# Nanobody mutations at the surface of an archaeal DUF5615 protein

A tryptophan on a helix was the most distinctive residue of the site studied on the target, a DUF5615 domain-containing protein from Archaea. All structures and binding effects described here were inferred by computation, and none was measured.

Target sequence: MKFIADENVPLKAIEKLREDMDIKSVIEIKKGMRDLEIVKISSEEKAVIITFDKDFGRLATVSKVKPFGVILLRIQPKSIEYIYKYIKWLIKMNINFNGKLIIARENNIREIKIK

Starting nanobody: EVQLVESGGGLVQAGGSLRLSCAASGRNFIIFGMGWFRQAPGKERTFVARIFSGGGNTYYADSVKGRFTISRDNAKNTVYLQMNSLKPEDTAIYYCAALAVDGGGILDEYWGQGTQVTVSS

Computed backbone of the complex, before any changes:
Amino acid sequence: MKFIADENVPLKAIEKLREDMDIKSVIEIKKGMRDLEIVKISSEEKAVIITFDKDFGRLATVSKVKPFGVILLRIQPKSIEYIYKYIKWLIKMNINFNGKLIIARENNIREIKIK
Amino acid sequence: EVQLVESGGGLVQAGGSLRLSCAASGRNFIIFGMGWFRQAPGKERTFVARIFSGGGNTYYADSVKGRFTISRDNAKNTVYLQMNSLKPEDTAIYYCAALAVDGGGILDEYWGQGTQVTVSS
């Protein structure tokens, strides 16, 4: 499973997550990448978007090109360690991210089909 | 510091049932979710089931869907795994895991010592 993290996910958290998952930050591809461009990469490469940006929730539903999947983090970004440990725990759950918007909070998640 | 203690393992015949329990104890912690992993001899530890402490979201490995049910009692910081229609392939050490934040705000994953489940033919 491939993942692509938006600019608002700290690069240092992404670097730690690479031990457990196939993940890149958009910063590593191109600085200043636009949201619709990220959606296109997600769709074409079958990569799940990870982001703190609520606007990806809207884009996942209204965009003509649908992302492969979106994880919208609605957790407190307390530290690099907090963020990567939460994501690491989340991806171990055998969640099917394909065609879904996952709204992820500390003690619950909500799954929304975006097909 | 959070401690997890599993119980309910044992020997059972194929087709039988077992109920595992895992109680979290310690001081000044908040649990976000709890779950179960298992490790068969000579194999990697694999996911079985998990439940979030809020909302009641549950997730299962494909190999156990329809046979295993995870549930929780938040007042007791306890998670349960009801295991029905057991197969020899379910033989493993079952480990409890929890994602929790301590009083210092440190988020970490905690693990129990495991409980043996053996399913005979």

Residues were numbered sequentially along each chain, without an antibody numbering scheme. Initially, the binder's CDR3 covered that tryptophan, Trp89, and the target's neighbouring Tyr82, Lys85 and Tyr86. CDR2 lay against target Met93 and the stretch from Asn107 to Ile109, while CDR1 met target Glu106 and Asn107. Every mutation was made in the binder, and each mutant was compared with the parent sequence, meaning the best design up to that point.

## CDR2 and the surface around target Met93

The binder was first modified through F52Y/I106V, and its predicted affinity rose. Binder Phe52 had rested against target Met93 and Asn107 to Ile109. Tyrosine kept the latter stretch, exchanged Met93 for Glu106 and formed a hydrogen bond to target Trp89. Binder position 106 had no lasting contact before or after, so the added hydroxyl was the likelier cause, although it was not tested alone. Both mutations were carried forward.

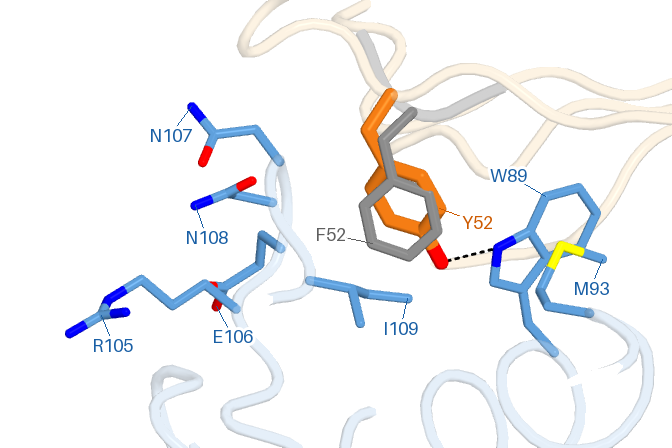
F52Y is shown with the old side chain in gray, the new one in orange and target residues, including Trp89, Met93 and Asn107, in blue. Only one of the repeated predictions is pictured each time, with dashes for its possible hydrogen bonds; the discussion ignores those that don't recur across predictions.

Carrying R50F, the modelled complex appeared more stable than that of the parent sequence. Binder Arg50 had touched target Met93 and hydrogen-bonded to its backbone. Phenylalanine gave up that bond but reached both Met93 and Trp89, suggesting that this nonpolar patch suited a ring better than a charge. Binder Phe37 shifted from Met93 to Trp89, while binder Tyr52 lost its hydrogen bond and settled against Met93. R50F was retained.

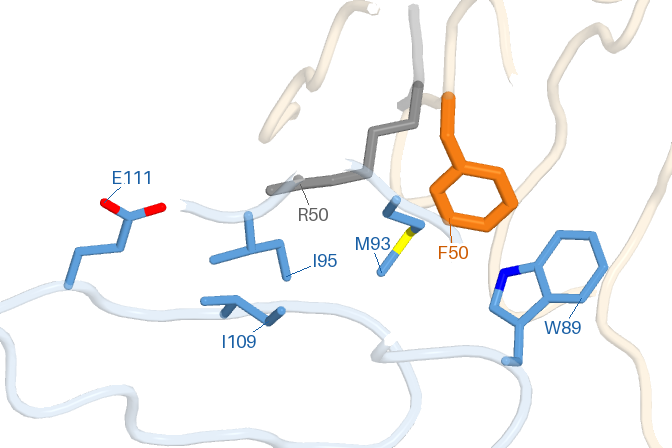
R50F is shown with target Trp89, Met93 and Ile95.

For the Y52M/Y59K mutant, predicted affinity fell relative to the parent sequence. Binder Met52 reached the same residues as tyrosine had. Binder Tyr59, however, had covered target Met93, Ile95 and Glu111 and hydrogen-bonded to Glu111, whereas lysine offered only a salt bridge to that glutamate. The charge pair may not have made up for removing both aromatic rings, and the mutant was discarded.

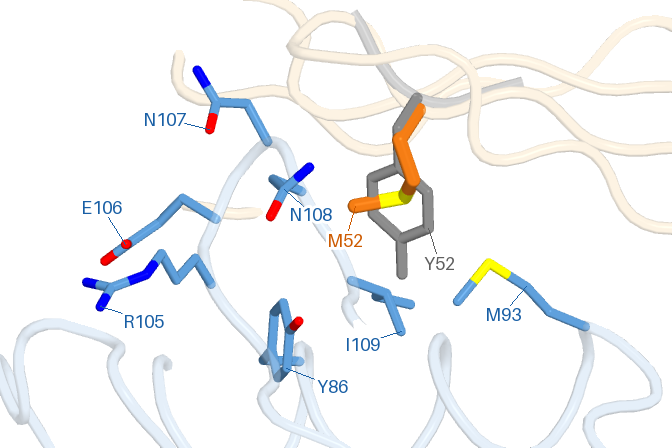
Y52M is shown with target Met93, Asn107, Asn108 and Ile109.

F50M/Y52D rendered the binder less sticky toward the target in the model and was also dropped. Binder Met50 still met target Trp89 and Met93. Binder Asp52 gained a hydrogen bond to the backbone of target Ile109, but of the tyrosine's packing partners it kept only Asn107. Partly burying a short, charged side chain was a plausible cost, though inseparable from the loss of the ring at position 50.

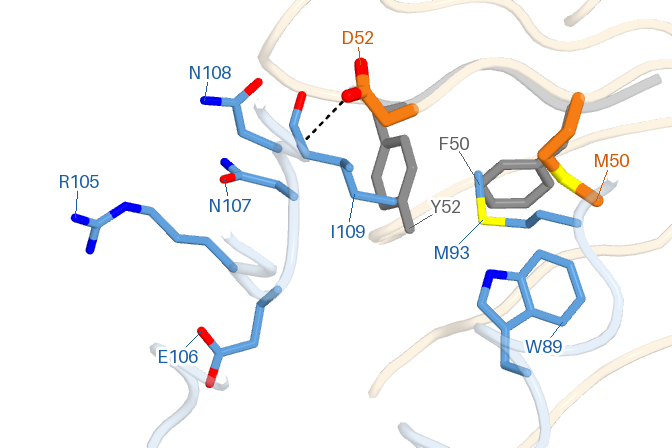
F50M/Y52D is shown with target Trp89, Met93, Asn107 and Ile109.

The next mutant was F50Y/Y59K, which left predicted binding about the same and was not adopted. Binder Tyr50 preserved the ring's contacts with target Trp89 and Met93 and added a hydrogen bond to Trp89. Binder Lys59 only grazed target Ile95 and Glu111, and the framework's Tyr60 and Asp62 lost their hydrogen bonds to target Asn94. A gain at one position may have offset a loss at the other.

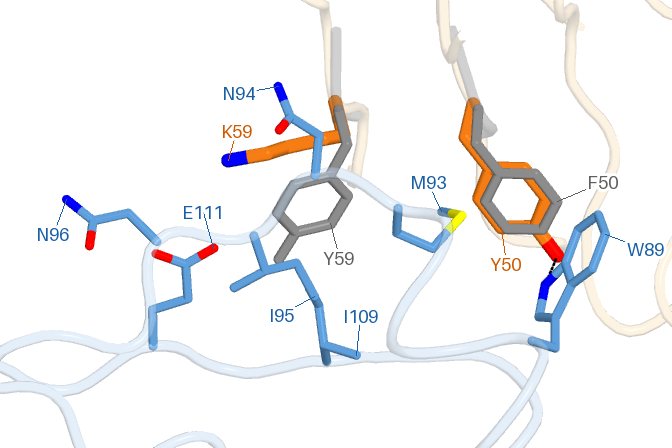
F50Y/Y59K is shown with target Trp89, Met93, Ile95 and Glu111.

When the binder was modified through G54R/Y59W, its computed affinity fell. Binder Gly54 had made a backbone-to-backbone hydrogen bond with target Asn107, which arginine merely leaned against. Binder Trp59 covered the same residues as tyrosine but lacked the hydrogen bond to target Glu111, and binder Phe47 and Tyr60 lost contacts with target Asn94. The missing polar bonds may explain the decline. Neither mutation was kept.

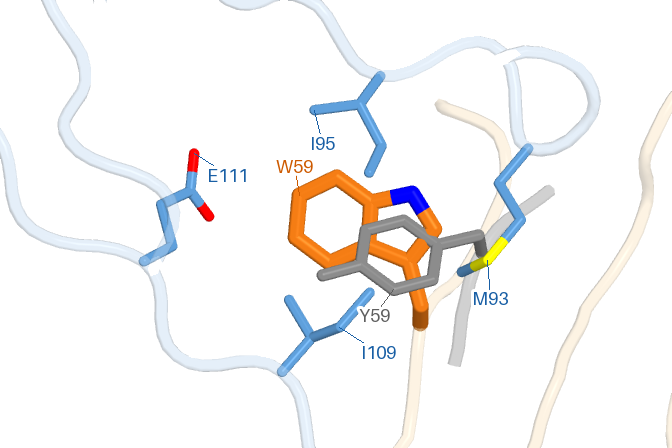
Y59W is shown with target Met93, Ile95, Ile109 and Glu111.

With Y52W/G105A, the modelled complex appeared about as stable as that of the parent sequence, which stayed in place. Binder Trp52 kept the tyrosine's partners and extended to target Tyr86 and Leu90. In CDR3, Ala105 only brushed target Tyr82, much as glycine had. The wider reach of the indole brought no evident net benefit.

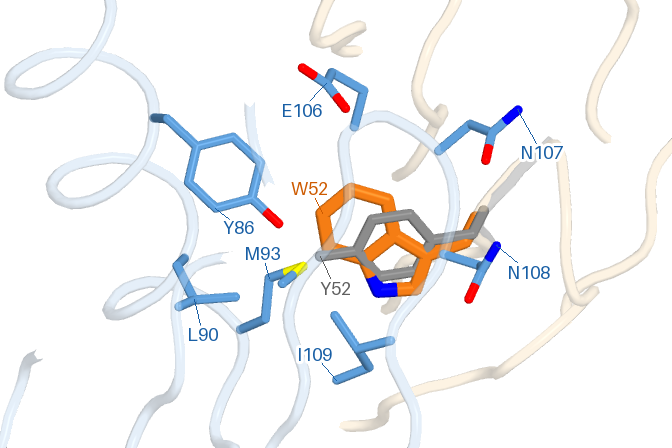
Y52W is shown with target Tyr86, Leu90, Met93 and Ile109.

For the Y52L/L107F mutant, predicted affinity stayed level, and the parent sequence was again retained. Binder Leu52 lost target Met93 but still lay along Asn107 to Ile109. Binder Phe107 covered target Tyr82, Lys85 and Tyr86 as leucine had, without the backbone hydrogen bond to Lys85. Both positions seemed to accept another bulky hydrophobic residue, at least in combination.

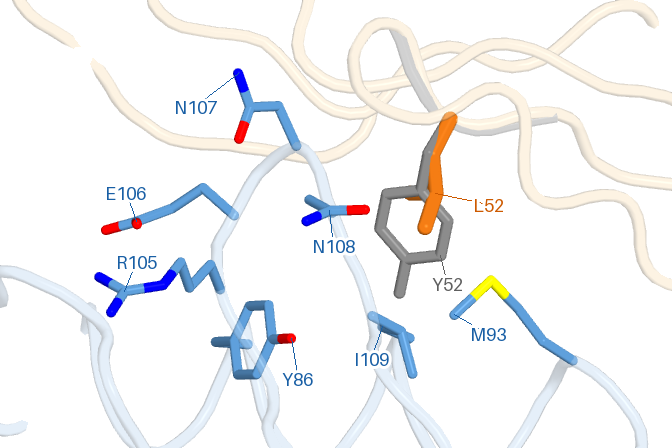
Y52L is shown with target Met93, Asn107, Asn108 and Ile109.

F50W/N57T made the binder stickier toward the target in the prediction. Binder Trp50 set a larger ring against the same target residues, Trp89 and Met93. Binder Thr57 kept the asparagine's hydrogen bond to the backbone of target Ile109, though not its packing there. Elsewhere, binder Phe32 gained target Asn107, binder Tyr52 left Met93, and binder Glu109 lost its salt bridge to target Lys92. Fuller coverage of the nonpolar patch was a reasonable explanation, but neither mutation was isolated. This mutant became the parent sequence.

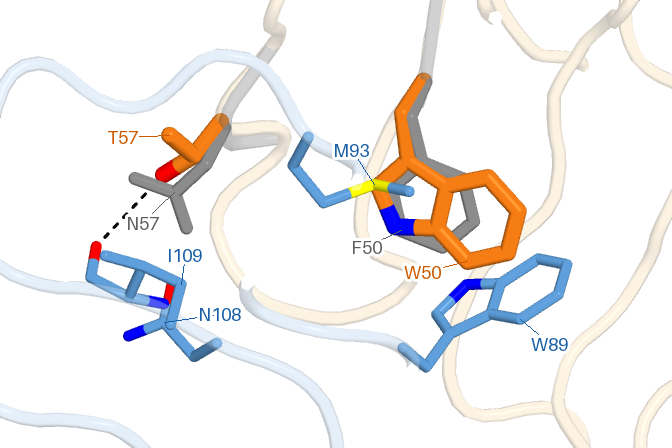
F50W/N57T is shown with target Trp89, Met93, Asn108 and Ile109.

## CDR1 and CDR2 beside target Asn107

G54L/G55Y came next, and it did not appreciably change predicted binding. Binder Leu54 preserved the backbone hydrogen bond with target Asn107 and added packing against Asn107 and Asn108. Binder Tyr55 rested on Asn108, which glycine had scarcely reached. These gains may have been cancelled as binder Thr57 lost its bond to target Ile109 and binder Tyr59 left target Met93. Both glycines were kept.

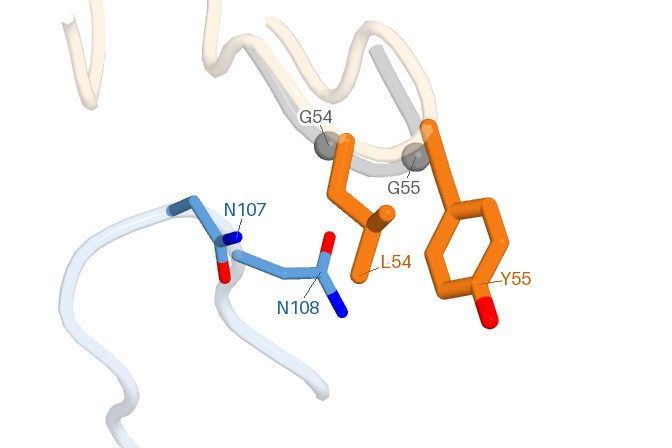
G54L/G55Y is shown with target Asn107 and Asn108.

The binder was then altered through F32N/L107E, and its expected affinity dropped. Binder Asn32 touched target Glu106 and Asn107, as phenylalanine had. Binder Glu107 retained target Tyr82 but lost the leucine's contacts with Lys85 and Tyr86, including the backbone hydrogen bond. A carboxylate probably suited this partly aromatic helical face poorly, although F32N may also have contributed. The pair was rejected.

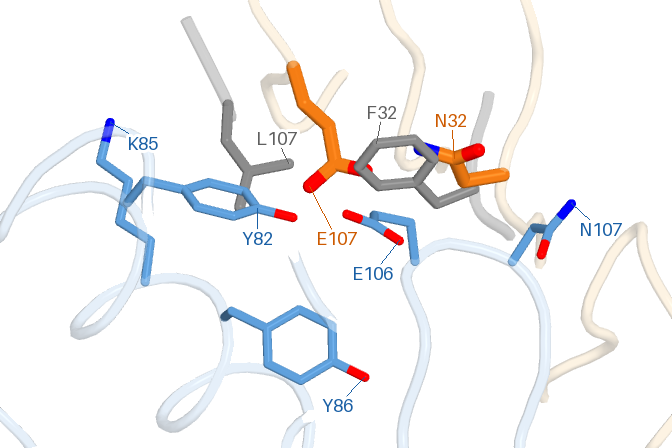
F32N/L107E is shown with target Tyr82, Lys85, Tyr86, Glu106 and Asn107.

Carrying F32W alone, the computed complex appeared less stable than that of the parent sequence, and the mutation was set aside. Binder Trp32 met target Glu106 and Asn107 just as Phe32 had, so the contacts did not explain the result. The indole may have been too bulky beside this polar loop.

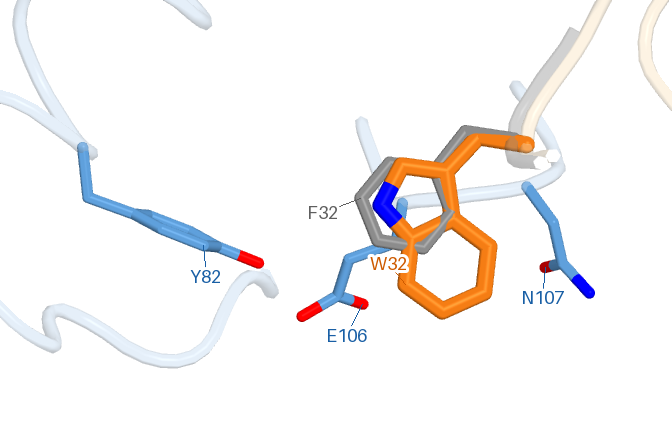
F32W is shown with target Tyr82, Glu106 and Asn107.

For the F32S mutant, predicted affinity remained level with the parent sequence. Binder Ser32 replaced the ring's packing with a hydrogen bond to the backbone of target Glu106, while binder Phe47 and Val101 picked up target Lys92 and Tyr82, respectively. A ring therefore seemed dispensable here, although Phe32 was retained.

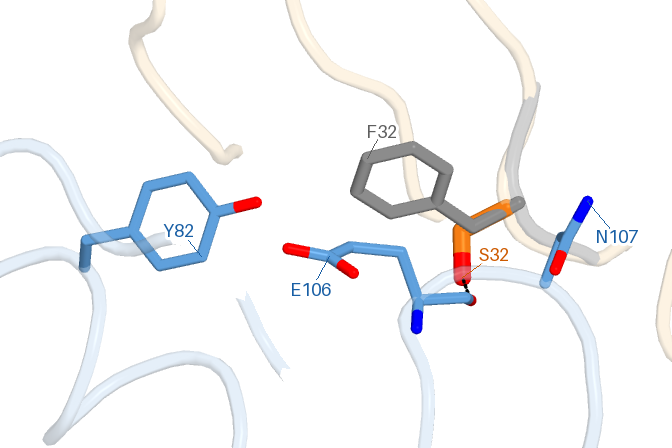
F32S is shown with target Tyr82, Glu106 and Asn107.

## CDR3 and the target helix

S53T/G105D left the modelled binder no more or less sticky and was not carried forward. Binder Thr53, like serine, only skimmed target Asn107. Binder Asp105 formed a salt bridge with target Lys78, which glycine had hardly touched. Such a charge pair at the interface edge may have gained little over contact with water.

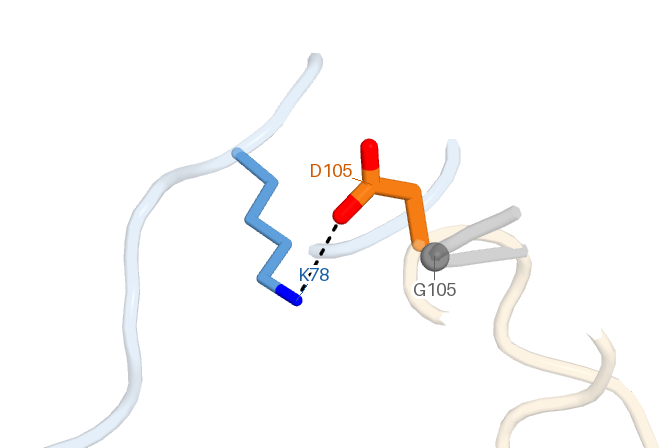
G105D is shown with target Lys78.

The following mutant was A97L, which hurt predicted binding severely. Binder Ala97 had sat directly against target Trp89. Leucine, despite its size, made only glancing contact, and the framework's Trp111 also lost Trp89. The larger side chain probably disrupted a close fit around the target's indole. Renewed contacts with target Met93, Ile109 and Lys92 did not compensate, and alanine was kept.

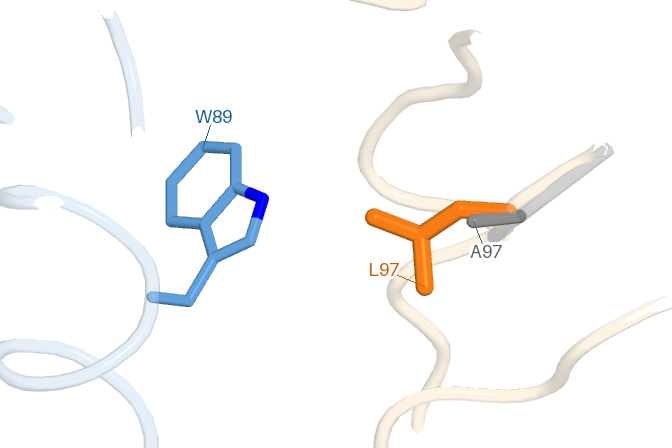
A97L is shown with target Trp89.

When the binder was modified through D108Q, its predicted affinity held steady. Binder Asp108 had formed a salt bridge with target Lys85, whereas glutamine scarcely reached the lysine. That bridge apparently contributed little net stability, and the parent sequence was left unchanged.

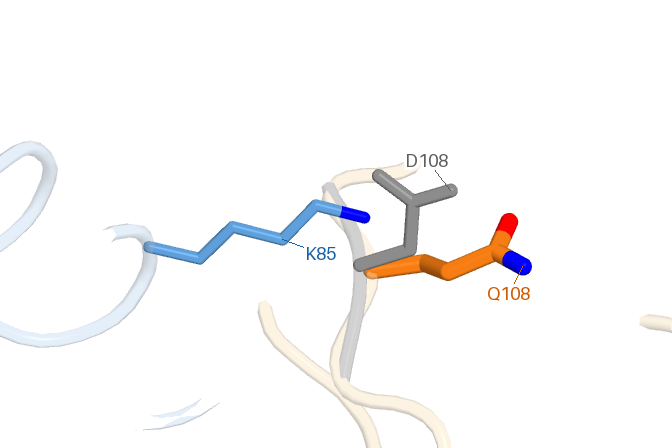
D108Q is shown with target Lys85.

## The interface as a whole

The best design carried R50W/F52Y/N57T/I106V relative to the starting nanobody. It was predicted to bind far better than the start, and its interface was modelled with confidence.

Final sequence: EVQLVESGGGLVQAGGSLRLSCAASGRNFIIFGMGWFRQAPGKERTFVAWIYSGGGTTYYADSVKGRFTISRDNAKNTVYLQMNSLKPEDTAIYYCAALAVDGGGVLDEYWGQGTQVTVSS

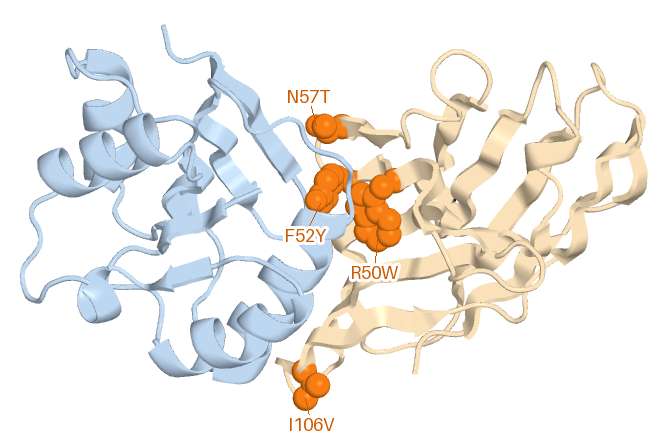
The whole final complex is shown with the target in pale blue, the binder in pale orange and the side chains that differ from the start as orange spheres.

The predictions favored a close, largely nonpolar fit around target Trp89 and Met93. This came from an aromatic residue at binder position 50, tryptophan in the best design, and a small alanine at 97, with binder Phe37, Phe47, Leu99 and Trp111 completing the surface. Binder Tyr52 suited target Asn107 to Ile109, and tryptophan or leucine was tolerated there in paired mutants. Binder Tyr59 combined packing with a hydrogen bond to target Glu111, and a hydrophobic residue at binder position 107 suited target Tyr82 and Tyr86. Binder Gly54 and Thr57 supplied hydrogen bonds to the target's backbone.

The predictions argued most clearly against leucine at binder position 97, and also against tryptophan at 32. With less certainty, because the mutations came in pairs, they disfavored acidic residues at 52 or 107, methionine at 50 or 52, arginine at 54 and replacement of Tyr59. Adding or removing peripheral salt bridges made little predicted difference, so the fit around the target's tryptophan appeared to deserve priority.